The target is a MucR family transcriptional regulator from Thermodesulfobacteriota.

Target sequence: MSKKLVEMAVEIVQNMVMNEPMTADDVQKSLKMIFQTLLELKQAEESGVAEELVKEVVLPEGLSSPMDSIQDDYVICLECGAKFKQLTANHLRTQHNMTPSEYRHKWGFSPKQTLSARSLSEIRKEQAKKRGIPENLRKAIEARRKRTQS

Starting binder sequence: SEREEARAIAAFRLNMLLYMIRLYRTRSPAARRRIRRLMRRLMRRYAREYGHNPRFREIRRQVEEMLA

In silico complex, binder last:
Amino acid sequence: MSKKLVEMAVEIVQNMVMNEPMTADDVQKSLKMIFQTLLELKQAEESGVAEELVKEVVLPEGLSSPMDSIQDDYVICLECGAKFKQLTANHLRTQHNMTPSEYRHKWGFSPKQTLSARSLSEIRKEQAKKRGIPENLRKAIEARRKRTQS
Amino acid sequence: SEREEARAIAAFRLNMLLYMIRLYRTRSPAARRRIRRLMRRLMRRYAREYGHNPRFREIRRQVEEMLA
């Protein structure tokens, strides 16, 4: 049997109060807004436009796009909102039962997208620049170029 | 279009609900300030395009009352 909208609204409020009690007034205001939202979602499902509506949902922590989760000082896990210098495979596996590849795919990241704070990525990039191209690699490039001369 | 506008306003209400749920579950003052700031930014963005719409104004009023 399908769950009634009132039951869904009560479950949402129960989840909201797990960490801190709400006043009776806050509960009433929350239930009203939740019920109105669920009613609109049900109407969108019945009209066949629910997928379009869901695509306009902003991400956890109020982000406008998945790329906004990658910030200067941290990266935000889109599954739970936790902040990291680097979003690790361990976190994703233990808390969300997924791999970094699955995470990238789910949220529309490129397969090669770095899941770390931009400051950390920039530090690693600067360290790579300071090391430069290894002399062996530079010599190999030059040797290859000379071999193409006839 | 009226259909596109109705969808945008429904999405606005859904987004405000999701922000509110996060706000009530968040203990960190910094994260709470970020959430409130982002809600106000989204309200301003939608107001530019839909500020004339009575449904949008009602939703915004409800949200502002809950944030007060």

All structures and binding effects described here are computed, and none has been measured.

## Step 1: Positions 22 and 62

Next to the starting sequence, the binder with Arg22 to His and Gln62 to Ile is predicted to bind worse. Arg22, in helix 1, has no stable target contact, while Gln62, in helix 3, hydrogen-bonds to target Gln36. Isoleucine cannot make that bond, but the variant has no reliable pose to show the cause. The start remains the parent sequence.

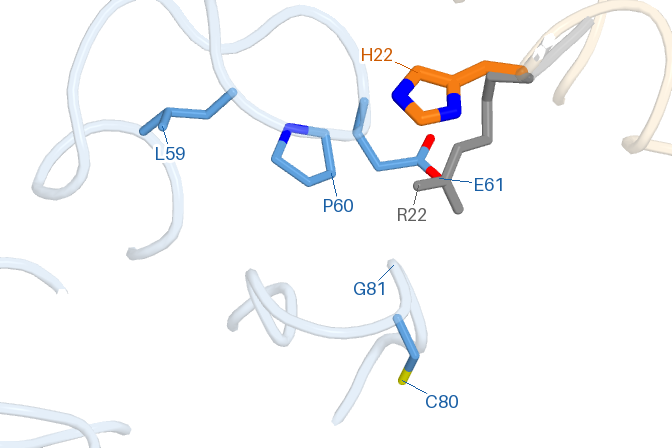
Arg22 to His, overlaid on the earlier pose near target Pro60 and Cys80, with the old side chain gray, the new one orange and target residues blue. Each close-up shows one of several predicted models, with close polar atoms joined by dashes; the text counts only contacts that most of the models share.

## Step 2: Positions 42 and 65

The variant with Leu42 to Ile and Glu65 to Asp has higher predicted affinity than the parent sequence. In helix 2, Ile42 rests against target Val58, a hydrophobic contact leucine lacked. Asp65, in helix 3, still touches target Lys29 but loses the salt bridge. Binder Tyr19 also gains a hydrogen bond to the target's Val58 backbone, so tighter contact there may explain the gain. Both mutations are kept.

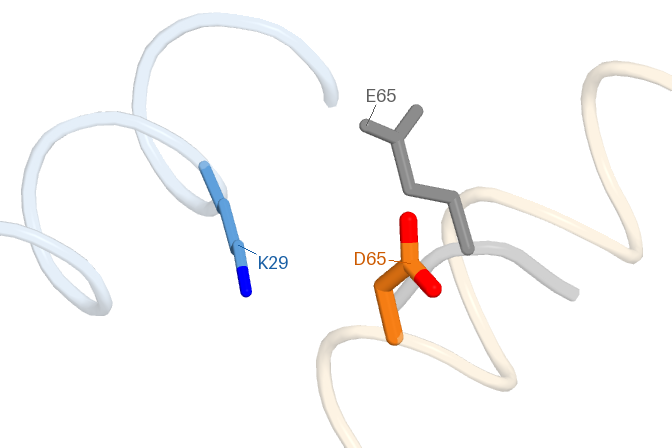
Glu65 to Asp, beside target Lys29.

## Step 3: Positions 26 and 66

Per the model, Thr26 to Ser with Met66 to Leu probably lowers affinity sharply. Loop residue Thr26 touches and hydrogen-bonds to target His96, and Met66, in helix 3, lies against target Lys29 and Ser30. Serine lacks threonine's methyl and leucine has less reach than methionine, so either could loosen the fit. No dependable pose emerges, and both are dropped.

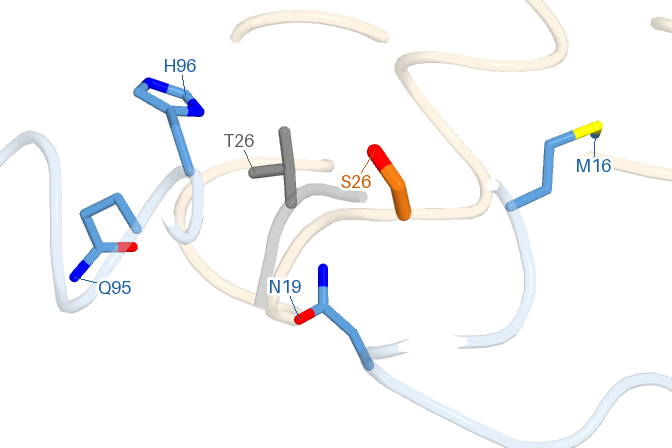
Thr26 to Ser, overlaid on the earlier pose near target Gln95 and His96.

## Step 4: Positions 24 and 38

Following Tyr24 to Lys and Leu38 to Met, the binder is expected to bind more tightly. In helix 1, Lys24 keeps tyrosine's contact with target Met16, gives up Met22 and adds a backbone hydrogen bond to target Asn19. Met38, in helix 2, covers target Pro60 and Cys80 as leucine did. Binder Arg25 and Gln62 lose hydrogen bonds, so the contacts do not readily explain the gain. This variant becomes the parent sequence.

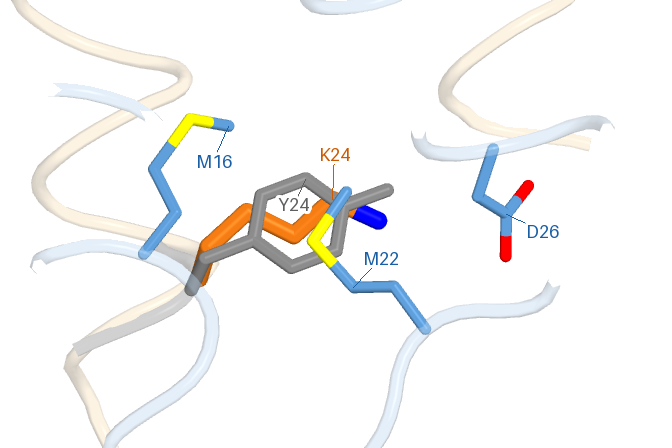
Tyr24 to Lys, with target Met16, Met22 and Asp26.

## Step 5: Positions 24 and 65

Next to the parent sequence, the variant with Lys24 to Leu and Asp65 to Tyr is predicted to bind far worse. Lys24 contacts target Met16 and Asn19, while Asp65 only grazes target Lys29. Tyrosine removes a negative charge near that lysine and adds bulk, but without a trustworthy pose the cause stays open. Neither mutation is kept.

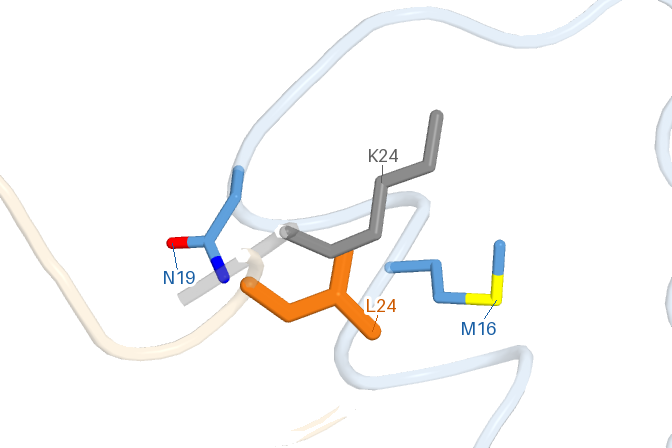
Lys24 to Leu, with target Met16 and Asn19.

## Step 6: Positions 27 and 35

The variant with Arg27 to Tyr and Ile35 to Asp has much lower predicted affinity and no reliable pose. In the parent sequence, loop residue Arg27 hydrogen-bonds to target Asn19 and touches Asn97. Ile35, in helix 2, sits on target Cys80, a nonpolar contact where a carboxylate would plausibly be costly. Both are discarded.

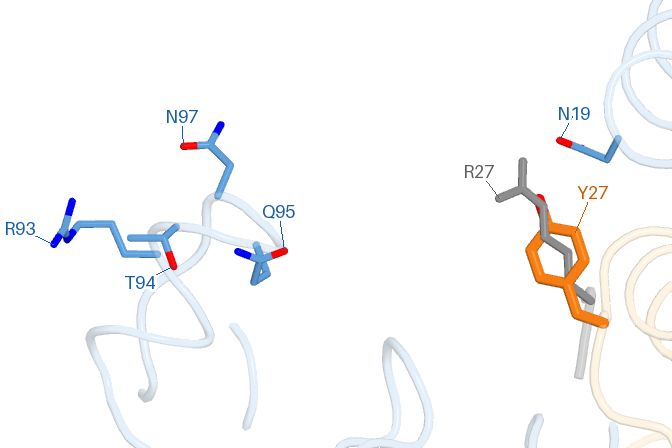
Arg27 to Tyr, with target Asn19, Gln95 and Asn97.

## Step 7: Positions 13 and 62

Per the model, Arg13 to Pro with Gln62 to Arg probably lowers affinity greatly. Pro13 still touches target Thr37 and Glu40, but arginine's salt bridge to Glu40 and hydrogen bond to target Gln36 are gone. Proline is also likely to distort helix 1. Arg62 gains a hydrogen bond to target Gln36, which apparently cannot compensate. The parent sequence stays.

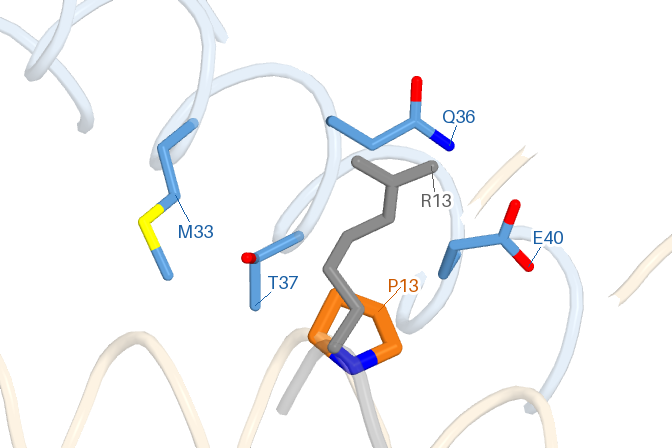
Arg13 to Pro, with target Gln36, Thr37 and Glu40.

## Step 8: Positions 16 and 32

Following Met16 to Ile and Arg32 to Glu in the binder, it is expected to bind much less tightly. Ile16, in helix 1, makes firmer contact with target Met33 than methionine did. In helix 2, however, Glu32 loses the salt bridge to target Glu20 and brings a like charge, the likelier cause. Neither is carried forward.

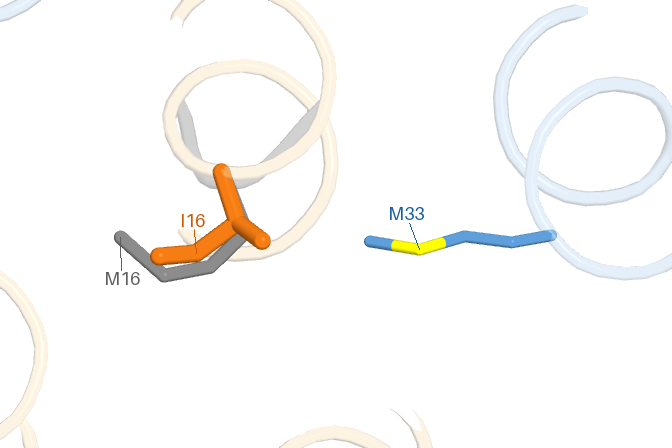
Binder Met16 to Ile, beside target Met33.

## Step 9: Positions 14 and 28

Next to the parent sequence, the variant with Leu14 to Tyr and Ser28 to Asn is predicted to bind about equally well. In helix 1, Tyr14 keeps target Thr37 and Leu41 and trades Val57 for Leu53 and Val54, so this hydrophobic patch seems to accept a ring. Loop residue Asn28 touches target Gln95 without serine's hydrogen bonds. Gains and losses may cancel, and the parent sequence is retained.

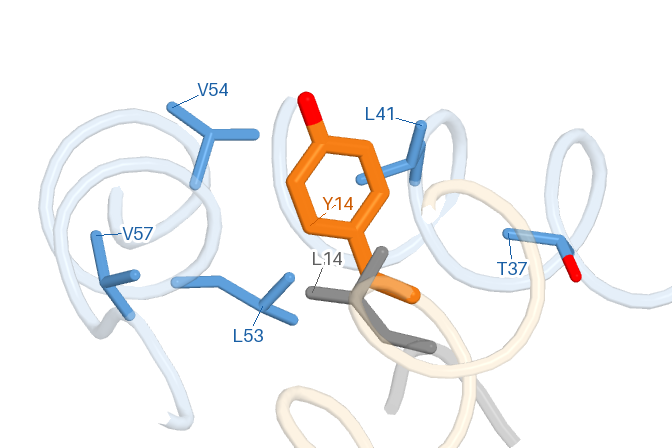
Leu14 to Tyr, with target Thr37, Leu41, Leu53, Val54 and Val57.

## Step 10: Positions 13 and 62

The variant with Arg13 to Gln and Gln62 to Asn has far lower predicted affinity. Neutral Gln13 hydrogen-bonds to target Thr37 but gives up the Glu40 salt bridge and the Gln36 contact. Asn62 makes no lasting contact, though glutamine made little. This points to the loss of Arg13, and both mutations are dropped.

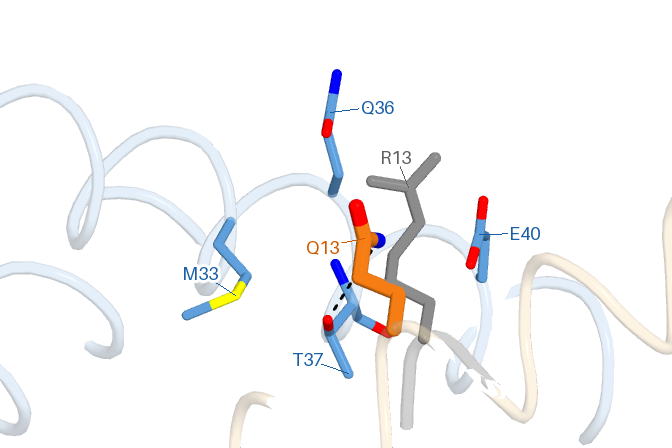
Arg13 to Gln, with target Gln36, Thr37 and Glu40.

## Step 11: Positions 22 and 32

Per the model, Arg22 to His with Arg32 to Asn probably cuts affinity steeply, leaving no credible pose. Arg22 now lies against target Glu79 and Trp107, albeit near the like charge of Lys106, and histidine may fall short of them. Asparagine cannot replace the salt bridge from Arg32 to target Glu20. Neither is kept.

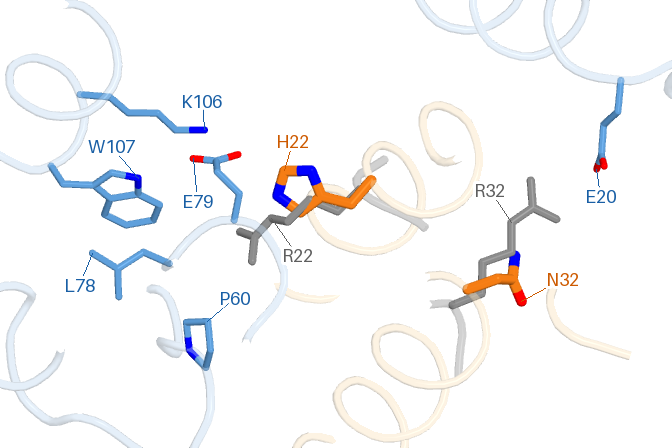
Arg22 to His and Arg32 to Asn, with target Glu20, Glu79, Lys106 and Trp107.

## Step 12: Positions 24 and 62

Following Lys24 to Trp and Gln62 to Tyr, the binder is expected to bind about as tightly as the parent sequence. Trp24 keeps target Met16 but loses the backbone bond to Asn19. Tyr62 spreads over target Lys29, Ser30 and Met33 and hydrogen-bonds to Ser30. Binder Met66 loses Ser30 and Met33, so the ring may merely take over existing contacts. The parent sequence is unchanged.

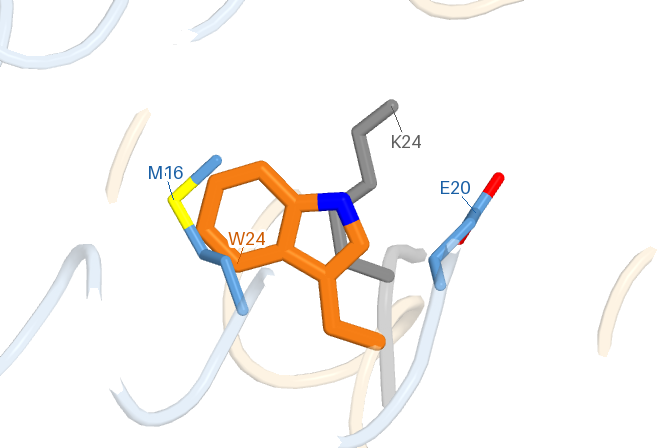
Lys24 to Trp, with target Met16 and Glu20.

## Step 13: Positions 25 and 65

Next to the parent sequence, the variant with Arg25 to Ser and Asp65 to Asn is predicted to bind worse. Arg25, at the end of helix 1, hydrogen-bonds to target Asn15 and the Asn97 backbone, whereas serine only brushes nearby residues. Asn65 grazes target Lys29 as before, but without a complementary charge. Their effects cannot be separated, and both are discarded.

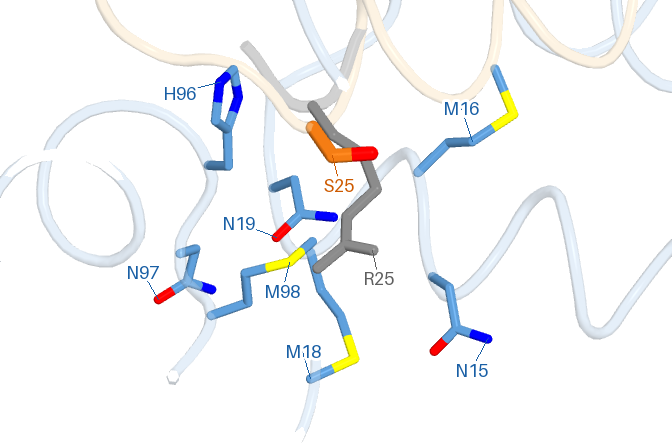
Arg25 to Ser, with target Asn15, Asn19, His96 and Asn97.

## Step 14: Positions 7 and 26

The variant with Arg7 to Glu and Thr26 to His has much lower predicted affinity and no dependable pose. Arg7, in helix 1, forms a salt bridge with target Glu52, which glutamate would likely repel. Histidine may also be too large for threonine's place against target His96. The parent sequence stays.

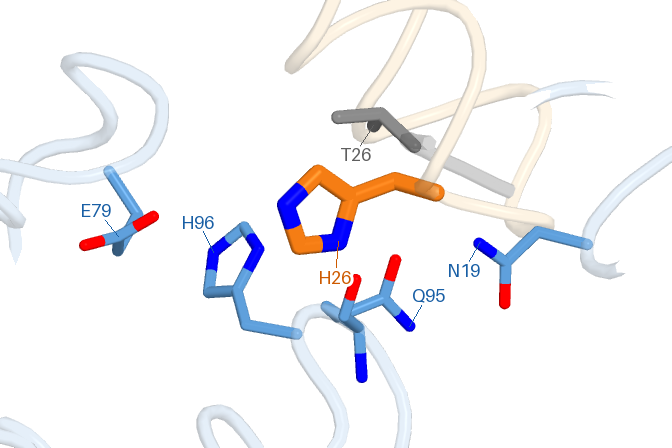
Thr26 to His, with target Asn19, Gln95 and His96.

## Step 15: Positions 32 and 58

Per the model, Arg32 to Lys with Glu58 to Asp probably boosts affinity. Lys32 preserves the salt bridge to target Glu20, unlike the glutamate and asparagine tried earlier. Binder position 58, in helix 3, has no stable target contact either way, so the contacts leave the gain unexplained. Both mutations join the parent sequence.

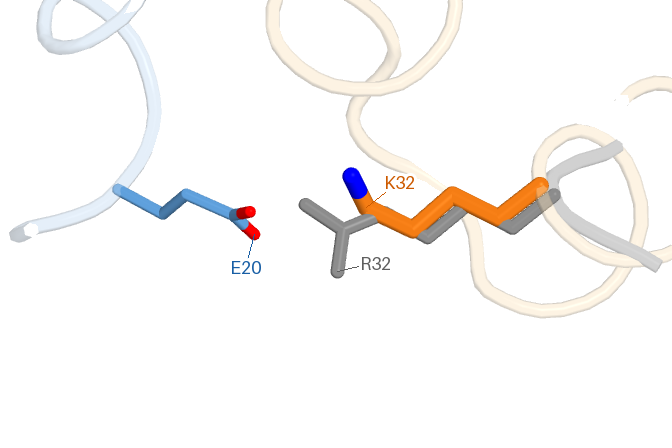
Arg32 to Lys, beside target Glu20.

## Step 16: Positions 25 and 62

Following Arg25 to Gly and Gln62 to Thr, the binder is expected to bind more tightly. Gly25 gives up hydrogen bonds to target Asn15 and Asn19, and Thr62 trades target Met33 and Gln36 for Lys29. Binder Arg13 and Leu17 gain contact with target Met33, which Met66 leaves, and Ala10 meets target Glu40. Helix 1 may be seating better. Arg25 appears dispensable, which casts suspicion on Asn65 in step 13. Both mutations are carried forward.

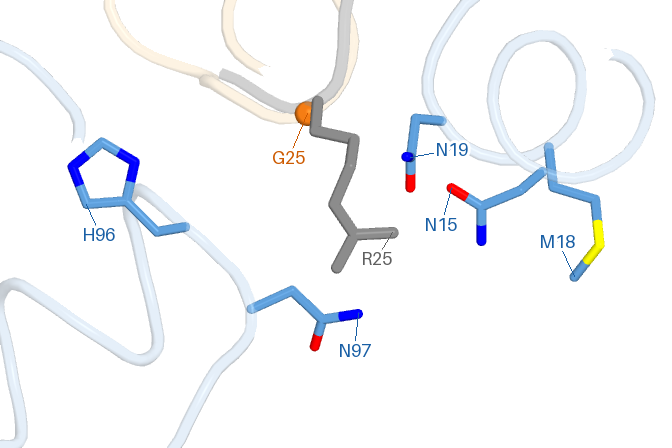
Arg25 to Gly, with target Asn15, Asn19 and His96.

## Step 17: Positions 13 and 19

Next to the parent sequence, the variant with Arg13 to Lys and Tyr19 to Ser is predicted to bind far worse, with no reliable pose. Lysine keeps the charge facing target Glu40 but may not match arginine's spread over Met33, Gln36 and Thr37. In helix 1, serine is probably too short to replace Tyr19's packing and hydrogen bond at target Val58. Both are dropped.

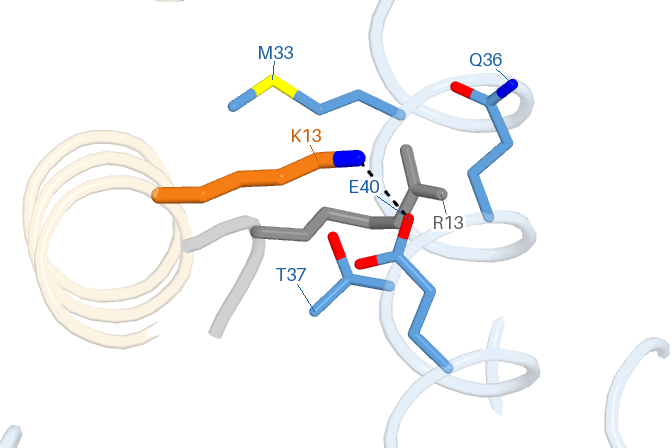
Arg13 to Lys, with target Met33, Gln36, Thr37 and Glu40.

## Step 18: Positions 7 and 31

The variant with Arg7 to Asp and Ala31 to Leu has far lower predicted affinity. Arg7 now only skims target Glu52, but aspartate would again put acid near acid. Ala31, in helix 2, sits against target Cys80, where leucine may not fit. No trustworthy pose distinguishes these explanations, and neither mutation is kept.

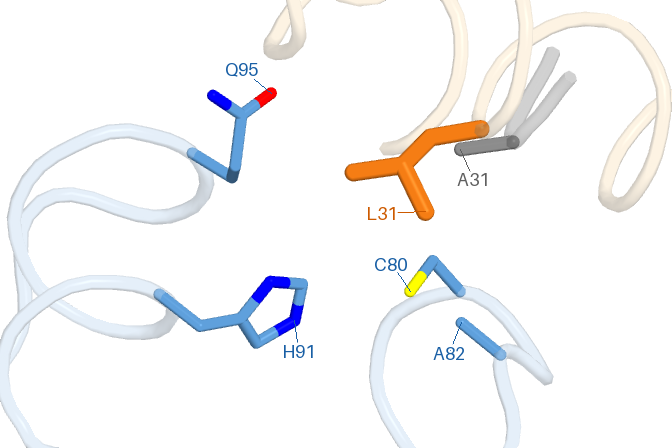
Ala31 to Leu, with target Cys80, Ala82, His91 and Gln95.

## Step 19: Positions 14 and 17

Per the model, Leu14 to Val with Leu17 to Tyr probably lowers affinity severely, and the pose is uncertain. In helix 1, Leu14 contacts target Thr37, Leu41 and Val57, and Leu17 contacts target Met33, Ile34 and Thr37. Valine may underfill a site that tolerated tyrosine, while Tyr17 may crowd its own. The parent sequence stands.

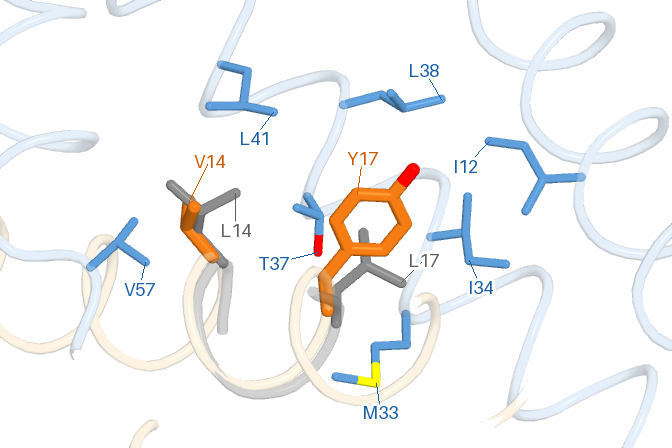
Leu14 to Val and Leu17 to Tyr, with target Met33, Ile34, Thr37, Leu41 and Val57.

## What the target wants

The best design comes from step 16 and also carries the mutations of steps 2, 4 and 15. It is predicted to bind far better than the start, with a confidently modelled interface.

Final binder sequence: SEREEARAIAAFRLNMLLYMIRLKGTRSPAAKRRIRRMMRRIMRRYAREYGHNPRFRDIRRTVEDMLA

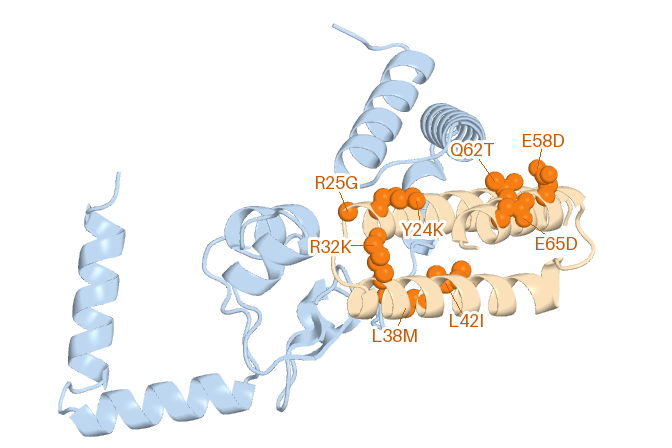
The final complex, with the target pale blue, the binder pale orange and side chains that differ from the start as orange spheres.

Mutations came in pairs, so individual preferences are inferences. The predictions favor a hydrophobic helix 1 face, with Leu14, Leu17, Leu18 and Ile21 covering target Ile12, Met16, Met33, Ile34, Leu41 and Val57. Binder Asn15 and Tyr19 hydrogen-bond to the target backbone at Val58. In helix 2, they favor small Ala31 and nonpolar Ile35, Met38 and Ile42 against target Cys80, Pro60 and Val58. In the loop, small hydroxyl side chains, Thr26 and Ser28, bond to target His96 and Gln95.

Favored charges are arginine at binder position 13 for target Glu40, a basic residue at 32 for Glu20, and aspartate at 65, which forms a salt bridge with Lys29 in the final model. Positions 24 and 62 appear more permissive. The predictions argue against replacing Arg13, Arg22 or Thr26, placing acids at 7, 32 or 35, removing the charge at 65, shrinking 14 or 19, and enlarging 17 or 31.